# Fitting a nanobody to a DUF433 protein

How does a binder cover a greasy patch without stranding the polar groups around it? This site, on a DUF433 domain-containing protein from Rhodobacterales, mixes leucine and valine on short strands with charged side chains and glycine-rich loops. Burying those groups costs them their water, so they need new partners.

Target: MTATAHIDDLTVNEAAHLAGVSVRKVEKSCEEGIVHKKKYTGYLVKREVFHVPAETVVYTAALKNCANISPNKTFKKRLWRFLRTSRGLGGSFGVADLGEGLLLNLDAIAGTEWSHARSYLAAKNKYLTSDPEILGGEPIIKGTRITCRSVKGRVDAGDTLNDLVEDYDGEIPKEVFEVALTYANSHPVRGRPGAGKPWR

Starting nanobody: QVQLQESGGGLVQAGGSLRLSCAGSGRTSGIVVVAWFRQAPGKEREFVSSIPLSDGRTVYRDSVKGRFTIARDNAANAVYLQMNSLKPEDTAVYYCAALVSYSALGYWGQGTQVTVSS

Predicted starting complex, target first:
């Protein structure tokens, strides 16, 4: 029942963004019966959305970065089992044995993506919140009314994160704006859906 | 091509220590990572520890962290695995494996038996 039950989960969009793959690639991994997804309401998104374990970032990034190898379903299942049993403590997964003499150095292939995912999860949980009484529940930087969307708007318009830090007199560290920006980039607004559509 | 030979296995009482060694011969200049795996009877082979030869950032399976140490001995062209505080659950055949820069196929030793009695 503790907050840790979902602490290492990402939305499908977040996992795809962090792995540098399409949302479709993450969804395909679930359709193959390898990655398990769950639908629930998180603390930042006000509706039920699909979530996947954070190791999905390493799984999909590793498969992307090994494009000249065509692993079968057995190899994919071995890779996923390795990721789930190794847990990546200390920021590294090491070497996966995919069978038939194949070894995969996960640190070389997806270590950067895993490091970014861990840092993002920690910073998201620490610095971002949603409160229905503040700006309609828009995800904000804790203790402020600064939305993740507004941080992205400033950056899209040409401001740097250092400009944002300066605008708030250094009272909000750069890493806080970084996580807000990553969140907003992972959850882009595609324009307003028509009346009665589910994307309101 | 690379040949790997493990040594140092044996029978030890719980709480004891063993040091495994992985000696390489042949075209060893292409080796970029050395790893230890183990396989208990009836189980799949599992990762234990690895050391990349470039930056030396060691990785350990959670269940051995703090008890096992992987290190390289450049003078002997070898990698060793120091195993302390051994438990019956550590009983397995231990395999050394090498990743090379020029192939996804790894090189494996033949394994050395470690048996930990209670």
């Amino acid at each position: 029942m503790t907050a840790t039950a979902h602490i290492d989960d990402l939305t499908v969009n977040e996992a795809a963004h962090l792995a540098g793959v399409s949302v479709r690639k993450v969804e395909k991994s679930c359709e193959e019966g390898i990655v398990h997804k769950k639908k629930y309401t998180g603390y930042l998104v006000k509706r039920e959305v699909f979530h996947v374990p954070a190791e999905t970032v390493v799984y999909t990034a590793a498969l992307k970065n090994c494009a000249n190898i065509s692993p079968n379903k057995t190899f994919k299942k071995r890779l996923w089992r390795f990721l789930r049993t190794s847990r990546g403590l200390g920021g590294s997964f090491g070497v996966a044995d995919l069978g038939e003499g194949l070894l995969l150095n996960l640190d070389a292939i997806a270590g950067t993506e895993w490091s970014h995912a861990r840092s993002y999860l920690a910073a998201k949980n620490k610095y971002l919140t949603s409160d229905p009484e503040i700006l309609g529940g828009e995800p904000i930087i804790k203790g402020t009314r600064i939305t993740c969307r507004s941080v992205k708007g400033r950056v899209d318009a040409g401001d740097t994160l250092n400009d944002l830090v300066e605008d708030y007199d250094g009272e909000i560290p750069k890493e806080v704006f970084e996580v807000a920006l990553t969140y907003a980039n992972s959850h882009p607004v595609r324009g307003r859906p028509g009346a009665g559509k589910p994307w309101r | 091509q690379v040949q790997l030979q493990e040594s140092g296995g044996g029978l030890v009482q719980a709480g004891g220590s063993l040091r495994l060694s992985c000696a390489g011969s042949g075209r060893t200049s292409g080796i970029v990572v050395v790893a230890w795996f183990r396989q208990a009877p009836g189980k799949e082979r599992e990762f234990v520890s690895s050391i990349p030869l470039s930056d030396g950032r060691t990785v350990y399976r959670d269940s051995v962290k703090g008890r096992f140490t992987i290190a390289r001995d450049n003078a002997a062209n070898a990698v060793y695995l120091q195993m302390n505080s051994l438990k019956p659950e550590d009983t397995a055949v231990y395999y050394c494996a090498a990743l090379v820069s020029y192939s996804a196929l790894g090189y494996w030793g033949q394994g050395t038996q470690v048996t930990v009695s209670s």

The structures here are computed, so every binding effect drawn from them is a prediction and not a measurement. Numbering runs sequentially along each chain, without an antibody scheme. Each variant is compared with the parent sequence, the best design up to that point.

## 1. V32T

Binder V32, in CDR1, has no steady target contact. What happens to binding in the V32T variant? It likely goes up sharply, and T32 joins the parent sequence.

Threonine makes no steady contact either. However, binder V33 now packs on target V95 and N105, and binder Y102 gains a backbone hydrogen bond with N105, while binder L99 leaves V95. The benefit seems indirect, perhaps a resettling of the loops.

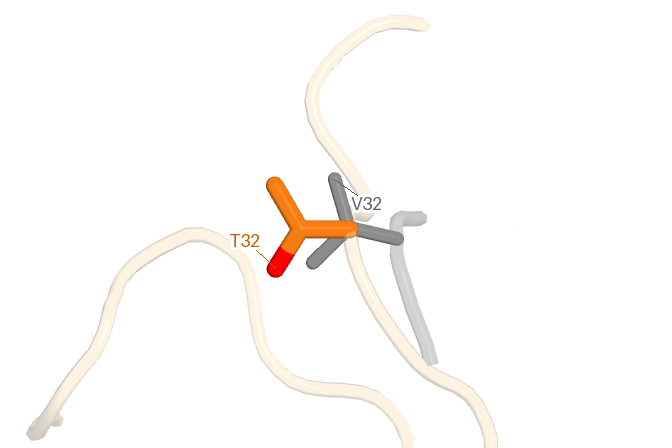
V32T, with no target residue close enough to draw; close-ups show old side chains gray, new ones orange and target residues blue. The close-ups each come from a single predicted structure, whose polar contacts are dashed; the text follows the consensus of the predictions, so the two can differ.

## 2. S101D+G106P

In the binder's CDR3, S101 has no steady contact, while G106 makes a backbone hydrogen bond with target G101. What's the verdict on S101D+G106P? Unfavorable: predicted binding is far weaker.

No reliable pose emerges. Proline restricts the backbone and lacks an amide hydrogen, which could disrupt the pairing, though the aspartate may also contribute.

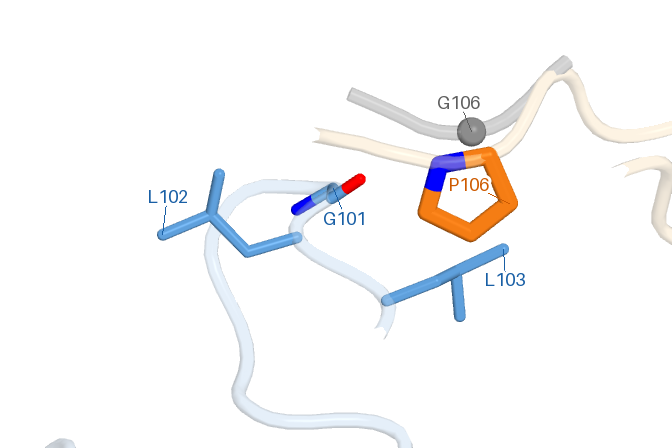
G106P, overlaid on the parent's pose, beside target G101, L102 and L103.

## 3. S101T+Y102R

Binder Y102 bonds backbone to backbone with target N105 and packs on target A108; binder S101 has no steady partner. How does S101T+Y102R affect binding strength? It is predicted to decrease greatly.

The binder cannot be placed with confidence. A long, charged arginine or a branched threonine may unsettle CDR3, but their effects cannot be separated.

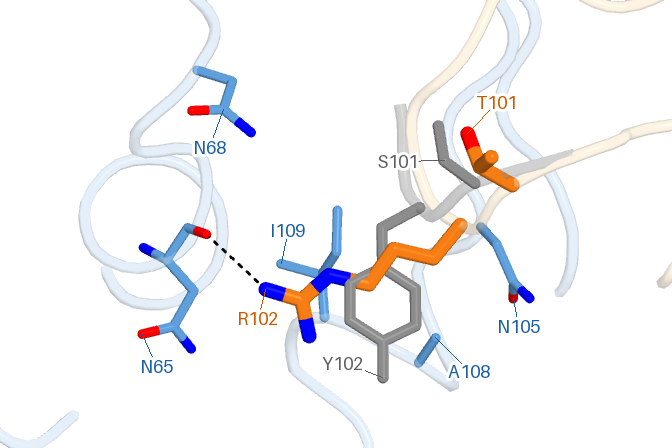
S101T+Y102R near target N65, N68, N105, A108 and I109.

## 4. Y102S+L105K

Binder Y102 still touches target N105 and A108, and binder L105 packs on target G101. Suppose Y102S+L105K is introduced: what happens to binding? It likely improves, and both mutations are kept.

Serine retains the backbone bond to N105 without the A108 packing, so the ring appears dispensable. Lysine only grazes target E100, G101 and L102. Polar side chains may suit these edge positions, though neither mutation can claim the gain alone.

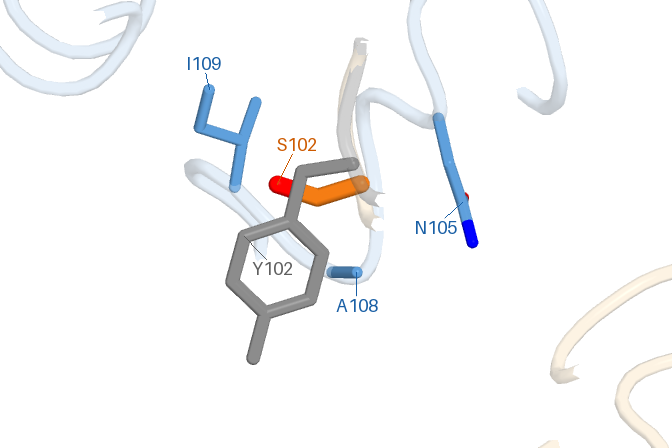
Y102S beside target N105, A108 and I109.

## 5. L53I+A104G

Binder L53, in CDR2, has no steady contact, and binder A104 pairs its backbone with target L103. Where does binding go with L53I+A104G? It likely goes up, and the parent sequence takes both.

I53 also lacks a steady partner, and G104 keeps the backbone bond. Glycine might let CDR3 settle more comfortably, but these contacts do not explain the gain.

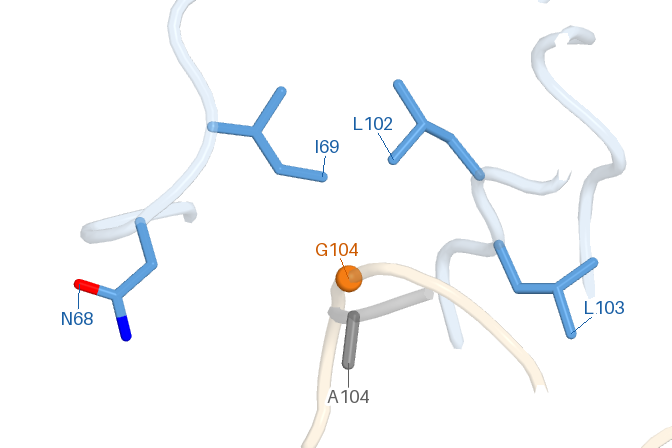
A104G among target N68, I69, L102 and L103.

## 6. G104L

Binder G104 holds target L103 through its backbone alone. What's the verdict on G104L? Unfavorable: modeled binding is weaker, so glycine stays.

Leucine keeps that bond and packs on target I69 and L104, while binder L99 reaches target N105. But binder S102 loses its backbone bond to N105, binder S103 leaves I69, and binder K105 loses a hydrogen bond it makes in the parent to the backbone of target E100. The added bulk seems to displace its neighbors, costing more than the packing earns.

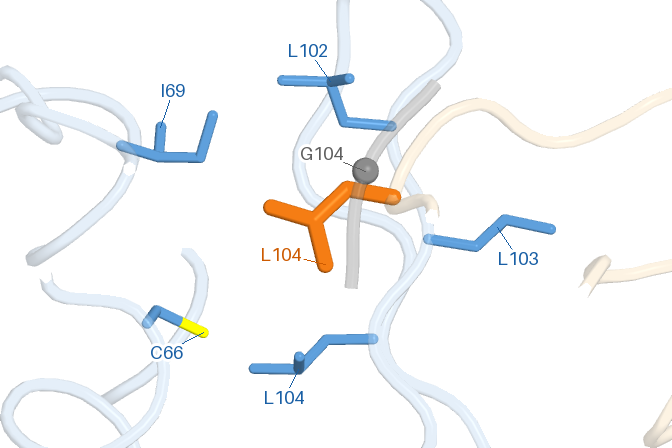
G104L among target C66, I69, L102, L103 and L104.

## 7. A97G+L99F

At the base of CDR3, binder A97 brushes target L103 and binder L99 packs on it. What is the impact of A97G+L99F? Predicted binding strength falls steeply.

There is no dependable pose to inspect. Phenylalanine may fit poorly where leucine sits, or glycine may loosen the loop's base.

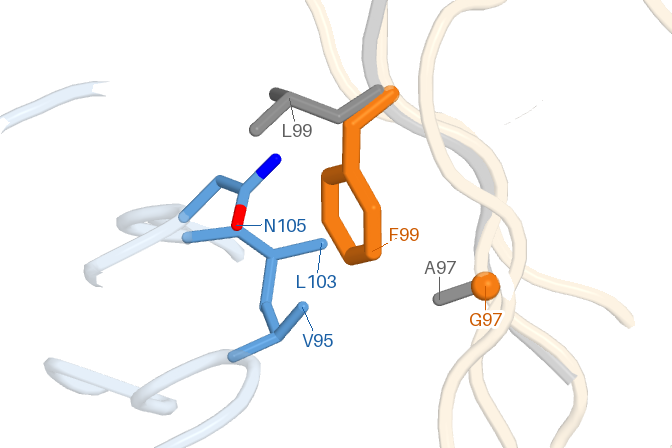
A97G+L99F, overlaid on the parent's pose, near target V95, L103 and N105.

## 8. G104I+G106F

Binder G104 and G106 make backbone bonds with target L103 and G101, respectively. If G104I+G106F goes in, what becomes of binding? It probably weakens a great deal.

The model finds no convincing arrangement. Two bulky side chains plausibly keep the backbones from approaching, in line with the cost of leucine at binder position 104.

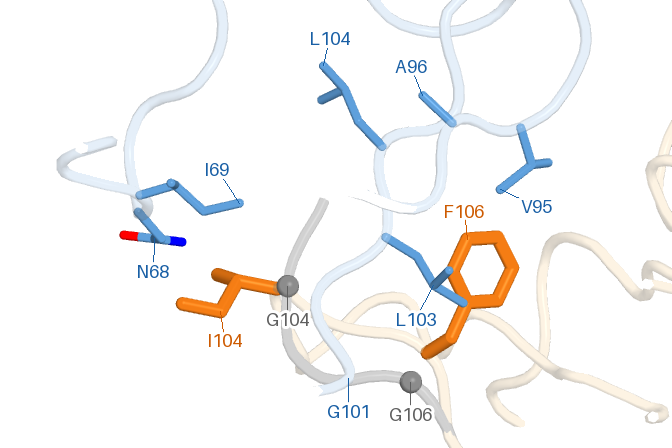
G104I+G106F, overlaid on the parent's pose, near target I69, V95, G101, L103 and L104.

## 9. S50F+S103A

Binder S50, in CDR2, lightly touches target G94 and V95, and binder S103 packs on target I69. What happens to binding with S50F+S103A? It likely drops a long way.

F50 packs on target G94, V95 and D107, and A103 on target L104. Meanwhile binder V33 loses target V95 and N105, and binder V59 loses G94. The ring may wedge these neighbors away, although the alanine could share the blame.

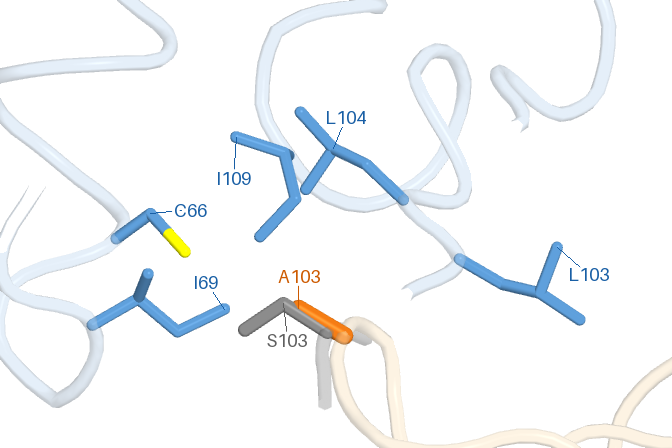
S103A among target C66, I69, L103, L104 and I109.

## 10. G104A+G106S

The parent's G104 and G106 pair with the backbone of target L103 and G101. What's the verdict on G104A+G106S? Strongly unfavorable: much weaker binding is expected.

A104 keeps its bond, S106 bonds to the G101 backbone and packs on L103, and binder L99 gains target V95 and N105. Yet binder S103 loses target I69, and binder K105 its bond to target E100. Even small side chains may shift this stretch.

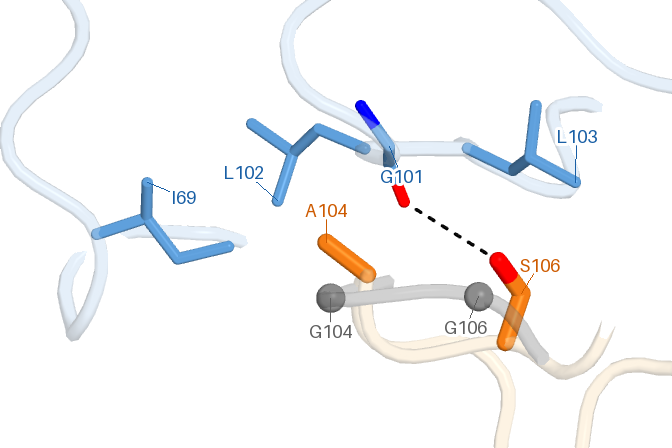
G104A+G106S beside target I69, G101, L102 and L103.

## 11. L99N+G104D

Binder L99 packs on target L103, and binder G104 bonds to that residue's backbone. How does L99N+G104D change binding strength? The prediction is a large decrease.

No trustworthy pose results. Both mutations put polar groups beside a hydrophobic patch, where shedding water is probably costly.

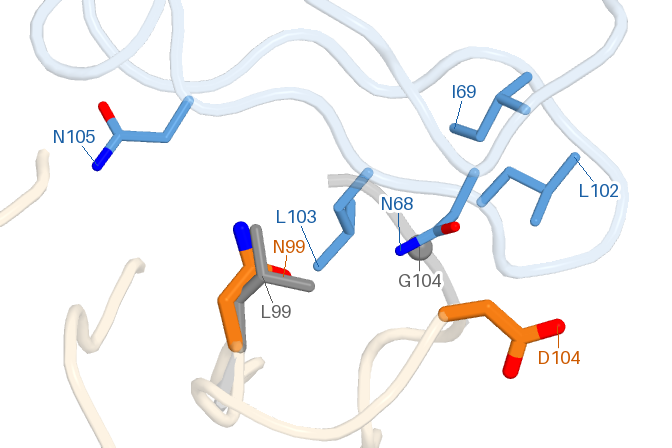
L99N+G104D, overlaid on the parent's pose, near target I69, L102, L103 and N105.

## 12. R57G+S102G

Binder R57, in CDR2, hydrogen-bonds to target S92 and the backbone of target G90; binder S102 pairs with target N105. Suppose R57G+S102G is introduced: how does binding respond? It probably weakens severely.

The binder's placement becomes uncertain. Glycine cannot replace arginine's long polar reach, and it may also make CDR3 too flexible at position 102.

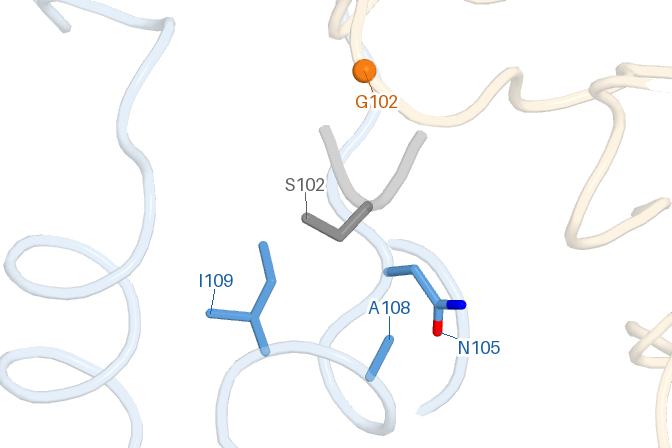
S102G, overlaid on the parent's pose, beside target N105, A108 and I109.

## 13. R57Q+G106S

Binder R57 reaches target G90 and S92, while binder G106 pairs with target G101. Which way does binding move with R57Q+G106S? It likely goes far down.

Q57 finds no steady partner. S106 again bonds to the G101 backbone and packs on target L103, and again binder S103 loses target I69 and binder K105 its bond to target E100. That repetition suggests S106 disturbs CDR3, though losing arginine may matter too.

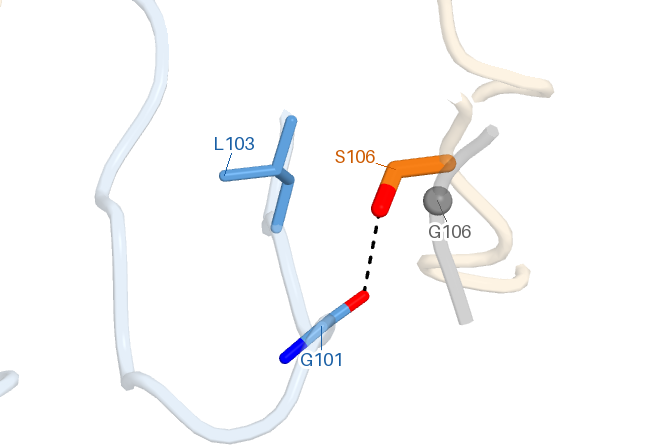
G106S beside target G101 and L103.

## 14. V33Q+A98D

Binder V33 packs on target V95 and N105, and binder A98 just brushes target L103. What's the verdict on V33Q+A98D? Unfavorable: computed binding is much weaker.

The complex has no well-defined pose. Glutamine may cover V95 poorly, and aspartate may bury a charge at the base of CDR3; either could be responsible.

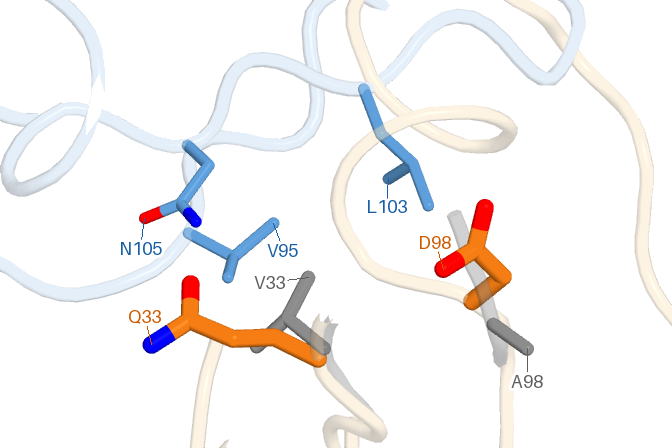
V33Q+A98D, overlaid on the parent's pose, near target V95, L103 and N105.

## 15. S50Y+G104L

Binder S50 skims target G94 and V95, and binder G104 pairs with target L103. What does S50Y+G104L do to binding strength? It is expected to decrease sharply.

Y50 packs on target G94, V95 and D107 and hydrogen-bonds to D107. L104 keeps the backbone bond and packs on target I69 and F75. Binder L99 gains V95, but binder V33 and A35 lose it, and V33 also leaves target N105. The drop exceeds that of G104L alone, suggesting that a ring at position 50 crowds out useful packing.

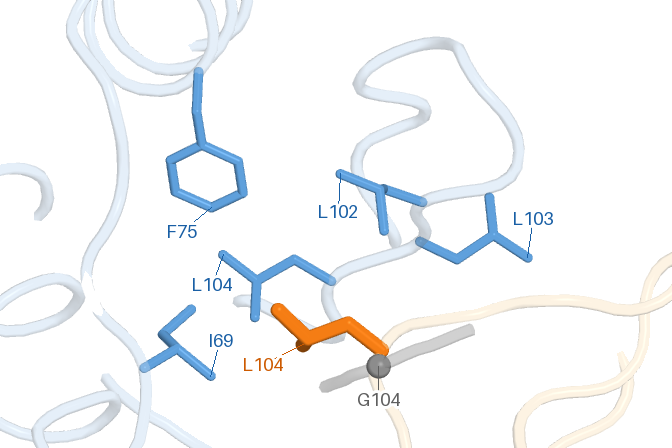
G104L among target I69, F75, L102, L103 and L104.

## What this target wants

The best design overall is variant 5, carrying V32T+L53I+Y102S+A104G+L105K. It has a confidently modeled interface and is predicted to bind far better than the start.

Final nanobody: QVQLQESGGGLVQAGGSLRLSCAGSGRTSGITVVAWFRQAPGKEREFVSSIPISDGRTVYRDSVKGRFTIARDNAANAVYLQMNSLKPEDTAVYYCAALVSSSGKGYWGQGTQVTVSS

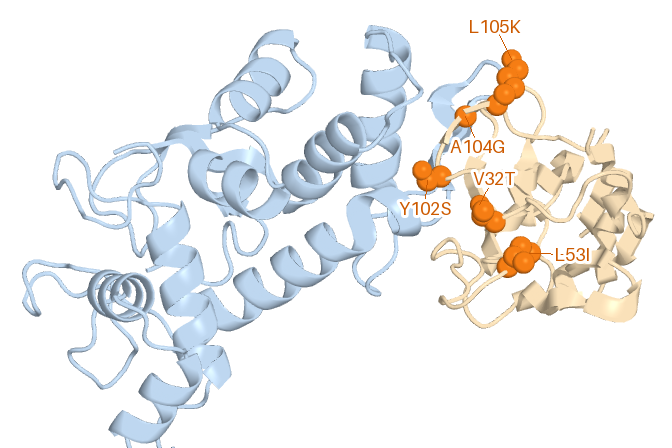
The final complex, with the target pale blue, the binder pale orange and side chains that differ from the start as orange spheres.

The predictions favor backbone pairing, with binder S102, G104 and G106 meeting target N105, L103 and G101. Small side chains suit this stretch, especially glycine at 104 and apparently at 106. Between them, binder S103 rests on target I69 and binder K105 bonds to the backbone of target E100.

They also favor a hydrophobic cover over target V95 and L103, supplied by binder V33, A35 and L99 with the framework aromatics F37, F47 and W108. Around it, binder R57 bonds to target G90 and S92, while binder E44 and R45, never mutated here, form salt bridges with target R81 and D97. Threonine at binder position 32 appears to help indirectly.

The predictions disfavor rings at binder position 50, bulk at 104 or 106, polar replacements at 33, 98 or 99, and loss of R57, although most of that evidence comes from paired mutations. Extra contacts appear to be a poor trade when they displace the existing backbone pairing or hydrophobic cover.